# Nanobody edits against a Geobacter carboxymuconolactone decarboxylase family protein

The target was a carboxymuconolactone decarboxylase family protein from Geobacter sp. FeAm09.

Target sequence, possibly a single domain of the protein: MLPEQQQKAFGEFYDTVRENRILDPKTTLLLHLGAAMAFGCSPCMEYYLGQVEGAGITAEEIGAVQGVVMAVAAGKVNAQLGEVQRRMRKERKASMNETLT

Starting nanobody, numbered sequentially along the chain: QVQLQESGGGLVQAGGSLRLSCAASGNLSNIFLTGWYRQAPGKEREFVAGIFHNGYTNYADSVKGRFTISRDNAKNTVYLQMNSLKPEDTAVYYCAVIKYVRGKPGRYYDYWGQGTQVTVSS

Predicted structure:
């Protein structure tokens, strides 16, 4: 558990994020829910899902948020493989050139 | 800690109008959302309309264009103007608030009124 002063500072930070004047509250809730999914925080998801449902956000809209998170996760895996394959081809070429010289 | 009193329900003919009121009293700080919900016999309670702390509104698709939620901060009252009423709008209408707890992430409370009957005859 954080020291008392740090707990207070964290609570104040959270309040300002929740009450931001930049994004509308529906968008803010959906972003919180998406972040909770991405980090795998079940208690966070329970908390935000309750507020999301109470605000009349539909199962279809919640599913769209889930889809965005899944697309990013899948994209990360795909990009990693391409990076590794490219590096291996570059190293193989360098090794062959060195041997021929 | 929050008390909610709905009023304005009744019997109305299809195509008619009603205005529901939700008067709030008690500790009204940190209200995140005030909403209207409805429950017809044998059906689950469903969201109708909500107004957020900053005035942003959200509506169920089934009522968009027909219902308008508004707030009078001087009276601590939220209204639901219901126009072009249909028999399928027949239900008990509930007002609820969702409050957050400042400095306590992951904590919120909801408070509910007793409900008001709306009956739309064909």
């Amino acid at each position: 558990m954080l020291p008392e002063q740090q707990q207070k500072a964290f609570g104040e930070f959270y309040d300002t994020v929740r009450e931001n004047r930049i994004l509308d509250p529906k968008t803010t809730l959906l972003l919180h829910l998406g972040a909770a999914m991405a980090f795998g925080c079940s208690p966070c998801m329970e908390y935000y899902l309750g507020q999301v449902e109470g605000a009349g956000i539909t199962a279809e809209e919640i599913g769209a948020v889930q889809g965005v998170v899944m697309a990013v996760a899948a994209g990360k895996v795909n990009a990693q493989l391409g990076e590794v394959q490219r590096r291996m081809r570059k190293e193989r070429k360098a090794s062959m050139n060195e041997t021929l010289t | 800690q929050v008390q909610l009193q709905e009023s304005g329900g009744g019997l109305v003919q299809a195509g008619g109008s009603l205005r529901l009121s939700c008067a709030a009293s008690g500790n009204l700080s940190n209200i995140f959302l005030t909403g209207w919900y409805r429950q017809a016999p044998g059906k689950e309670r469903e969201f109708v309309a909500g107004i957020f702390h900053n005035g942003y509104t959200n509506y169920a698709d089934s009522v968009k264009g027909r219902f308008t939620i508004s707030r009078d901060n001087a009276k601590n009252t939220v209204y639901l103007q219901m126009n072009s009423l249909k028999p399928e709008d027949t239900a008990v209408y509930y007002c609820a608030v969702i409050k957050y707890v400042r400095g306590k992430p992951g904590r919120y409370y909801d408070y509910w009124g007793q409900g008001t009957q709306v009956t739309v005859s064909s």

Nothing was measured at the bench, so all structures and effects on binding are computed predictions.

## Step 1: L33Y/N54D

L33Y/N54D was expected to make little difference to binding. In the nanobody's CDR1, L33 had packed against A55 in a target helix, and tyrosine kept that contact while adding a hydrogen bond to the A55 backbone. In CDR2, aspartate lay against target P25 much as asparagine had. Nanobody F52 also reached target K26, but framework residues Y37 and F47 lost their packing on target G54 and A55, respectively. The gains and losses may simply have cancelled, and the starting design remained the parent sequence.

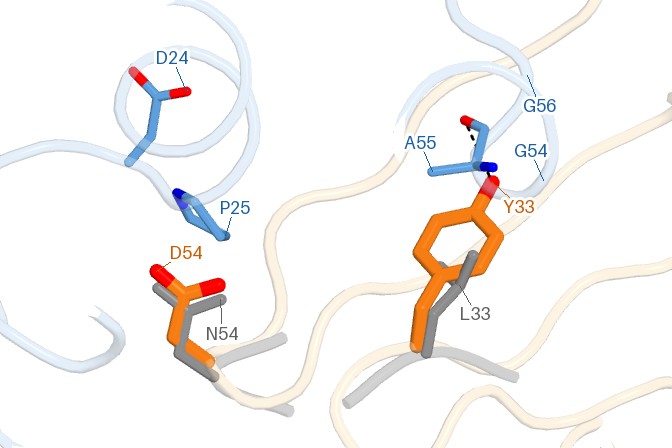
L33Y/N54D near target D24, P25, G54, A55 and G56, with old side chains in gray, new ones in orange and target residues in blue. Each close-up shows one of several predicted models, with close polar atoms joined by dashes; the discussion ignores those that don't recur across predictions.

## Step 2: F52I

F52I was expected to hurt binding severely. The phenylalanine, in CDR2, had touched both P25 and A55, which belong to separate helical stretches of the target. With isoleucine, the nanobody could no longer be placed reliably, so there were no new contacts to inspect. Both side chains are hydrophobic, which suggests that this spot needed the reach and flat face of the ring as well. F52 was retained.

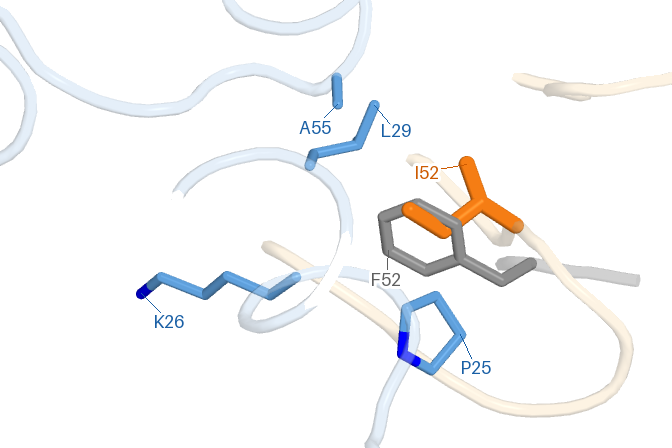
F52I with target P25, K26, L29 and A55.

## Step 3: G103Q/Y108L

The CDR3 pair G103Q/Y108L was also expected to hurt. In the parent sequence, the backbone of G103 hydrogen-bonded to target D15, while Y108 rested on target Y47 and Q51. The variant had no dependable binding geometry. Glycine allows backbone angles that glutamine adopts less readily, and leucine lacks both the ring and the polar tip of tyrosine. Either edit could have unsettled the loop, and both were dropped.

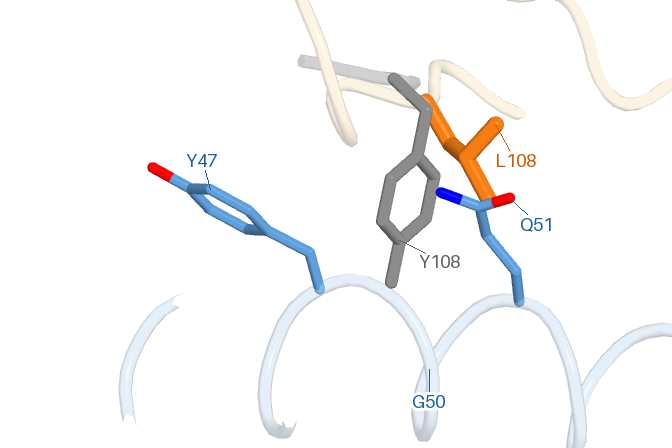
Y108L with target Y47, G50 and Q51.

## Step 4: Y100I

Y100I was expected to help, and the variant became the parent sequence. This CDR3 position packed against the target's helical R18 both before and after the edit. The differences lay elsewhere: nanobody F52 gained target L29 and nanobody H53 gained target E19, while nanobody F32 lost target P25. Arginine offers a nonpolar stem beneath its charged tip, and a compact, branched side chain may have fitted against it more comfortably than tyrosine, letting the neighbouring loops settle.

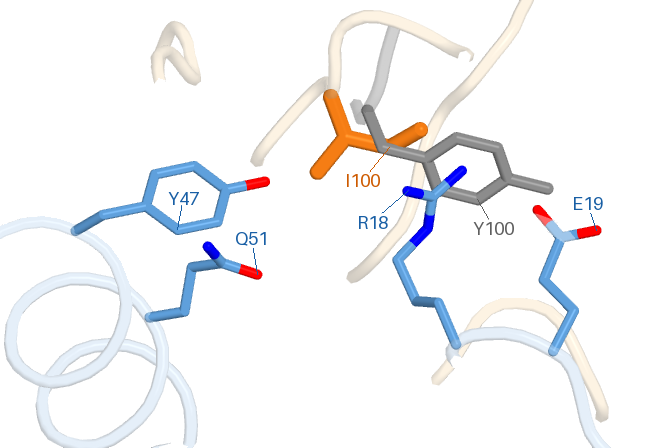
Y100I with target R18, E19, Y47 and Q51.

## Step 5: N54F/Y56F/R107E

Together, N54F/Y56F/R107E were expected to hurt binding. The nanobody's N54 and Y56 had both packed on target P25, with Y56 also covering D24 in the loop just before it. R107, in CDR3, had only grazed target Y47. The edits removed two polar groups from CDR2 and reversed a charge in CDR3, but the resulting complex was too uncertain to show which change mattered. None was kept.

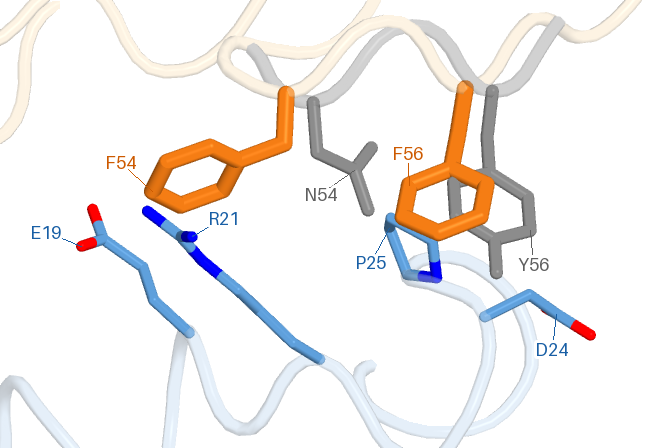
N54F and Y56F with target E19, R21, D24 and P25.

## Step 6: I100V

With I100V, binding was expected to stay about the same. Valine packed on target R18 just as the CDR3 isoleucine had. Both branch at the beta carbon and they differ by only one carbon, so the extra length of isoleucine apparently contributed little. The parent sequence kept I100.

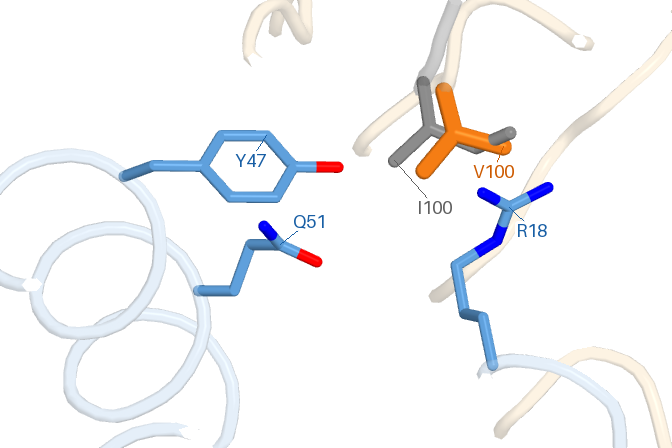
I100V with target R18, Y47 and Q51.

## Step 7: N58Q

N58Q, a conservative edit in CDR2, was expected to hurt. The asparagine had formed a hydrogen bond to the backbone of target A55, near the end of a helix, and the glutamine variant could not be positioned with confidence. Glutamine carries the same amide one methylene farther out. A backbone partner has little freedom to move, so the likely problem was a side chain too long for the bond. N58 stayed.

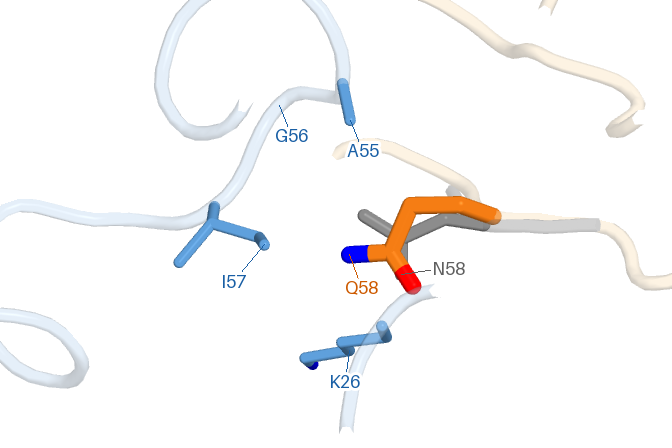
N58Q with target K26, A55, G56 and I57.

## Step 8: Y56T

No real change in binding was expected from Y56T. The CDR2 tyrosine had packed on target D24 and P25, whereas threonine only brushed P25. Its neighbours adjusted: nanobody F32 and H53 picked up P25, F52 exchanged target L29 for K26, and H53 let go of target E19. Nanobody R102 also no longer sat close to the like charge of target R18. These shifts may have compensated for the missing ring, and the parent sequence was unchanged.

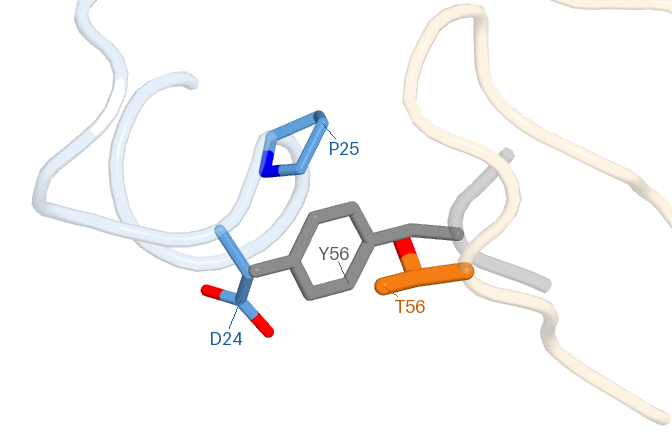
Y56T with target D24 and P25.

## Step 9: F52L/R102Y

F52L/R102Y was expected to hurt binding badly. Nanobody F52 had spanned target P25, L29 and A55, while R102 in CDR3 formed salt bridges with target D15 and E19, despite lying near R18. No trustworthy arrangement emerged for the variant. Leucine removed the ring whose loss had been so costly in step 2, and tyrosine removed the charge that paired with two acids. Their separate costs could not be distinguished, and both edits were discarded.

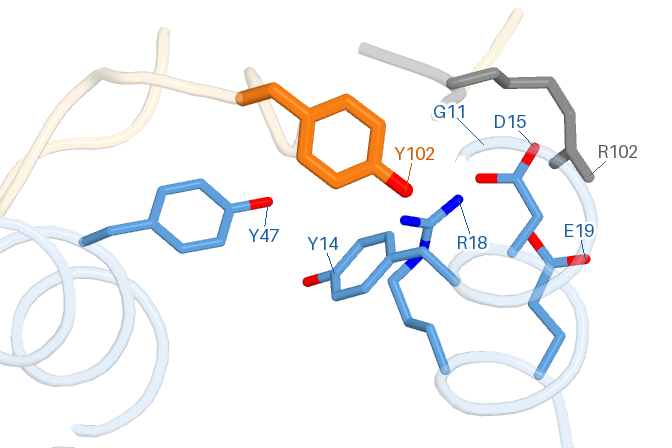
R102Y, with the variant laid onto the earlier design's pose, beside target G11, Y14, D15, R18, E19 and Y47.

## Step 10: Y56S

Y56S was expected neither to help nor to hurt. Like threonine, serine gave up the tyrosine's packing on target D24 and kept only a light touch on P25. The surrounding nanobody residues rearranged as in step 8, with F32 and H53 meeting P25. Two small replacements had now given the same result, suggesting that this CDR2 ring was dispensable, although removing it brought no advantage. Y56 stayed in the parent sequence.

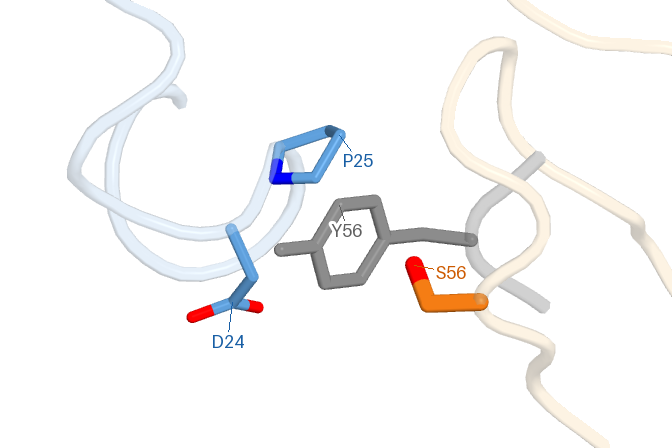
Y56S with target D24 and P25.

## Step 11: H53S/I100L/R107E

The combination H53S/I100L/R107E was expected to hurt. In CDR2, serine lost the packing that H53 had made on target E19. In CDR3, leucine still lay against target R18, and glutamate skimmed target Y47 as arginine had. Nanobody V101 even gained a backbone hydrogen bond to R18, and nanobody R102 was no longer close to that arginine. The contacts did not clearly explain the result, since the E19 contact had also disappeared without penalty in steps 8 and 10. The edits were set aside.

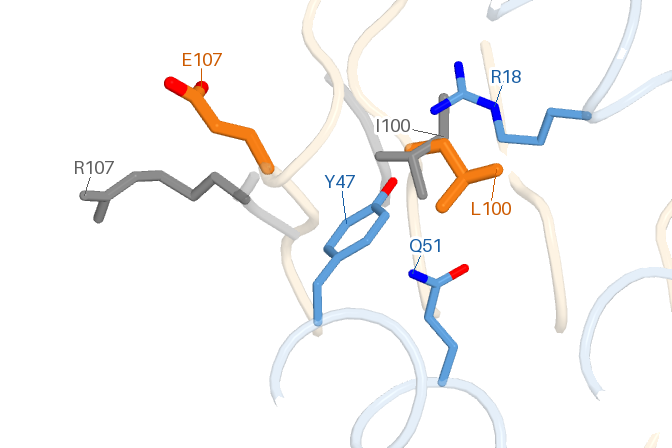
I100L and R107E with target R18, Y47 and Q51.

## Step 12: R102H/G106L

R102H/G106L was expected to hurt as well. Histidine still packed on target D15 but lost the arginine's salt bridges to D15 and E19. Farther along CDR3, leucine packed on target Y47, which glycine had hardly reached. Nanobody P105 gained backbone hydrogen bonds to target Y14 and Y47, while nanobody H53 lost target E19. A shorter, mostly neutral histidine is a poor substitute beside two acids, and that loss plausibly outweighed the added contacts, though replacing a loop glycine may have had its own cost. Neither edit was carried forward.

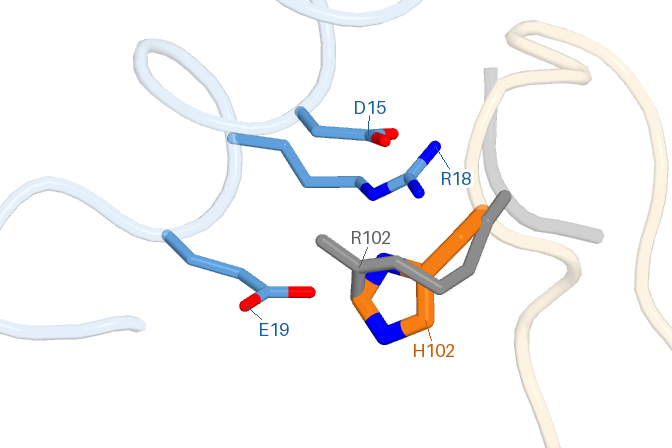
R102H with target D15, R18 and E19.

## Step 13: L33F

On its own, L33F was expected to help. Phenylalanine kept the CDR1 leucine's contact with target A55. Around it, nanobody I98 gained packing on target G54, F52 reached target K26, and H53 moved from target E19 to P25. Glycine and alanine leave a low, exposed patch on a helix, which a flat ring may cover better than leucine. The similar tyrosine had brought no gain in step 1, but it had an extra hydroxyl, an accompanying edit and a different parent sequence. F33 was carried forward.

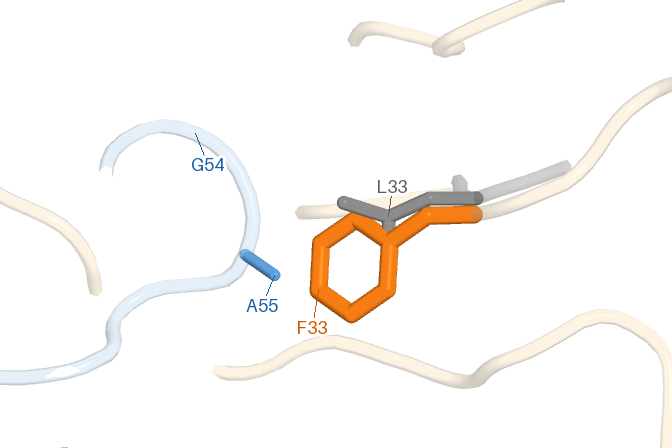
L33F with target G54 and A55.

## Step 14: L28I/N54E

L28I/N54E was expected to help, and both edits entered the parent sequence. Position 28, in CDR1, had no persistent contact with the target as either leucine or isoleucine. In CDR2, glutamate packed on target P25 as asparagine had, while nanobody H53 lost its contact with that proline. These contacts did not account for the gain. A change in CDR1 shape or in the charge of CDR2 was possible, but neither edit was tested alone.

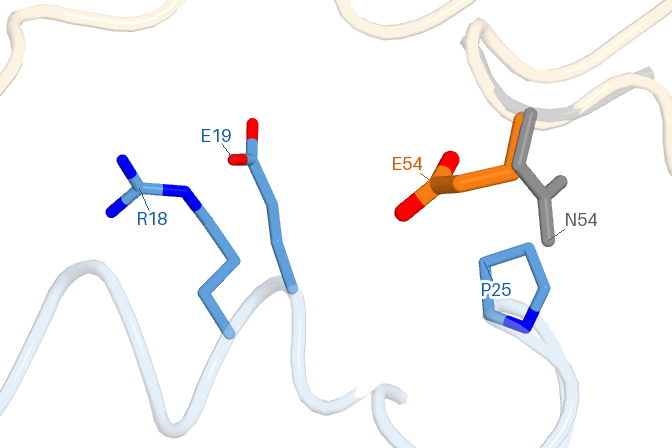
N54E with target R18, E19 and P25.

## Step 15: Y56S

Made in this parent sequence, Y56S was again expected to leave binding essentially unchanged. The nanobody's tyrosine now covered target D24, P25 and K26, and serine made only glancing contact with the first two. Nanobody F32 gained target P25 while F52 lost target L29. Even with its broader footprint, the ring seemed to add little that its neighbours could not replace. With no gain from serine, Y56 remained.

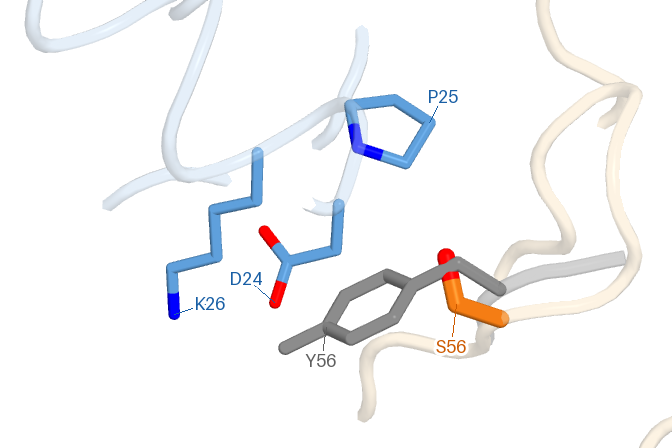
Y56S with target D24, P25 and K26.

## Step 16: Y56R/V101Y

Y56R/V101Y was expected to hurt binding. The CDR2 arginine kept packing on target D24 and P25 and added a salt bridge to D24, but lost the contact with K26. In CDR3, valine had lightly touched target R18, whereas tyrosine found no stable partner. An exposed salt bridge often yields little because water competes for both charges, and this one placed a positive group near the target's lysine. The bulky tyrosine might equally have disturbed CDR3. Both edits were dropped.

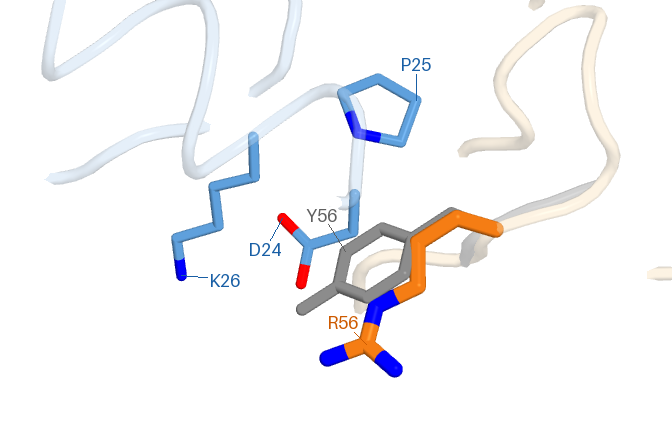
Y56R with target D24, P25 and K26.

## Step 17: V101P/Y108Q/D110R

The three CDR3 edits V101P/Y108Q/D110R were expected to help, and they formed the new parent sequence. Y108 had packed on target Y47, G50 and Q51. Glutamine kept the packing on Y47 and Q51 and added hydrogen bonds to the Y47 backbone and to Q51. R110 hydrogen-bonded to the backbone of target G50, where aspartate had made no lasting contact. P101 only brushed target D15 and R18, much as valine had brushed R18, but may have stiffened the loop.

Nanobody F32 and I100 also gained packing on target Q51, and F33 extended onto target G54. The helix seemed to suit hydrogen-bond donors able to reach its backbone, although no single edit could be credited.

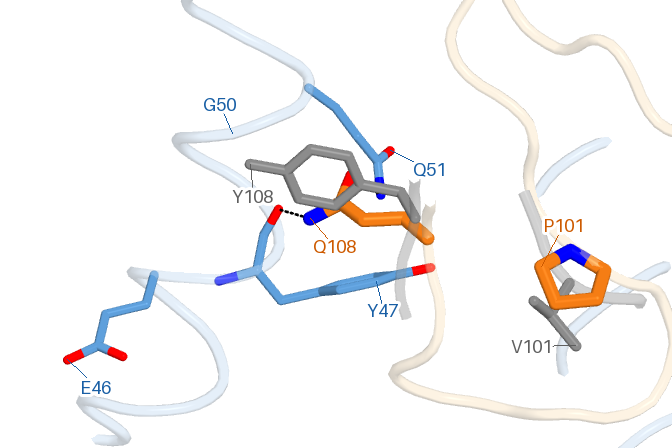
Y108Q and V101P with target E46, Y47, G50 and Q51.

## Step 18: F33H/R107Y/Q108L

F33H/R107Y/Q108L was expected to hurt by a wide margin. In CDR1, histidine held on to target A55 but lost G54. In CDR3, leucine still packed on target Y47 and Q51 but could make neither of the glutamine's hydrogen bonds, while position 107 kept its backbone hydrogen bond to Y47. Nanobody F32 also lost target Q51, and N58 lost a bond to the backbone of target G56. A smaller, more polar ring over the nonpolar patch and a nonpolar residue among polar partners were both plausible causes. All three edits were rejected.

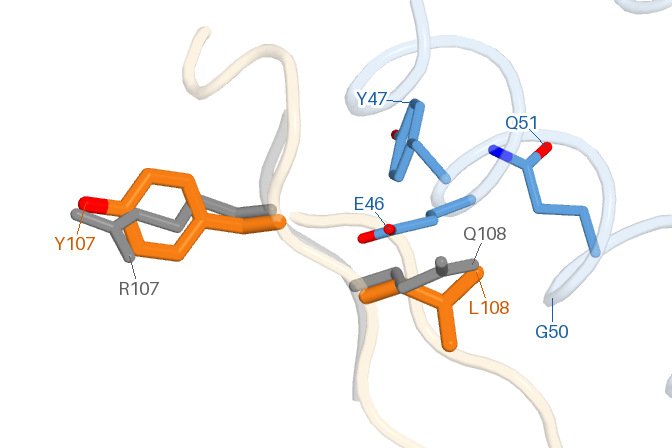
Q108L and R107Y with target E46, Y47, G50 and Q51.

## Step 19: Y56S/R107E

Y56S/R107E was expected to hurt binding severely. Serine again reduced the CDR2 contact with target D24, P25 and K26 to a brush against P25. Glutamate lost the backbone hydrogen bond that R107 had made to target Y47. Nanobody F32 moved from target R18 and Q51 to P25, and F33 lost target G54. New packing of nanobody I100 on target E19 and P101 on target Y47 apparently did not compensate.

Y56S had been neutral in earlier parent sequences, so suspicion fell on R107E, which may have shifted the loop or been repelled by the target's nearby E46. It was never tested alone, however. Neither edit was kept.

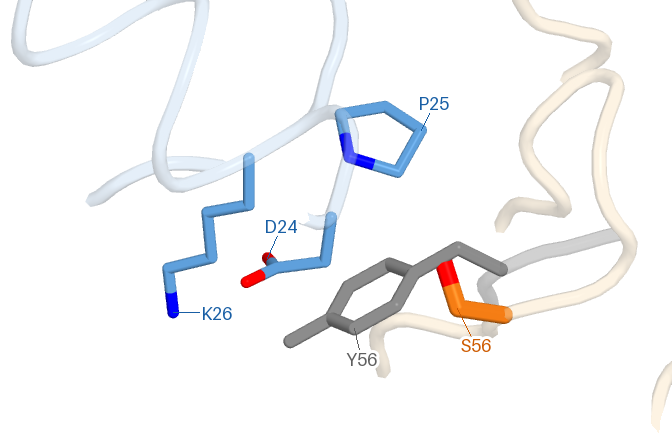
Y56S with target D24, P25 and K26.

## The final design and what the target wants

The best design was the one from step 17, carrying L28I/L33F/N54E/Y100I/V101P/Y108Q/D110R. It was predicted to bind far better than the starting nanobody, with moderate confidence in the modelled interface.

Final sequence: QVQLQESGGGLVQAGGSLRLSCAASGNISNIFFTGWYRQAPGKEREFVAGIFHEGYTNYADSVKGRFTISRDNAKNTVYLQMNSLKPEDTAVYYCAVIKIPRGKPGRQYRYWGQGTQVTVSS

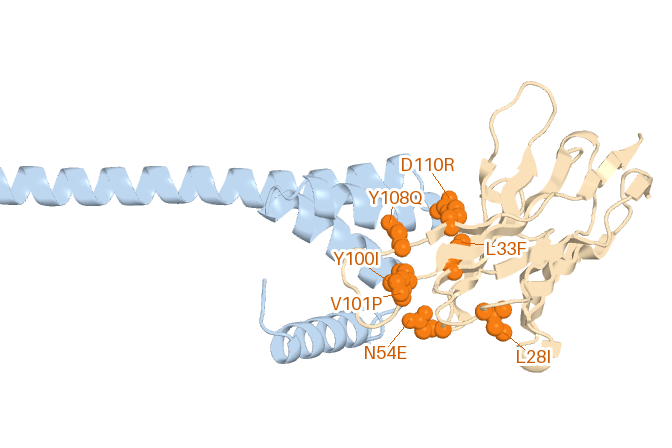
The whole final complex, with the target in pale blue, the nanobody in pale orange and side chains that differ from the start as orange spheres.

The predictions favored aromatic cover over the target's P25, L29, G54 and A55, supplied by F33 and F52 of the nanobody. Against target R18, they favored a compact, beta-branched residue at nanobody position 100, either isoleucine or valine. Nanobody position 56 was more forgiving, accepting serine or threonine when changed alone.

Around that packing, the predictions favored well-placed polar groups. Nanobody N58 and Y37 bonded to the target backbone from G54 to G56, and R102 paired with target D15 and E19, supported by the G103 backbone. Nanobody Q108 and R110, introduced together with P101, supplied hydrogen bonds along target Y47, G50 and Q51.

The clearest things to avoid in the nanobody were losing the ring at 52 and lengthening the amide at 58. Removing the arginine at 102, placing glutamate at 107 or placing leucine at 108 also went with weaker predicted binding every time, though always alongside other edits.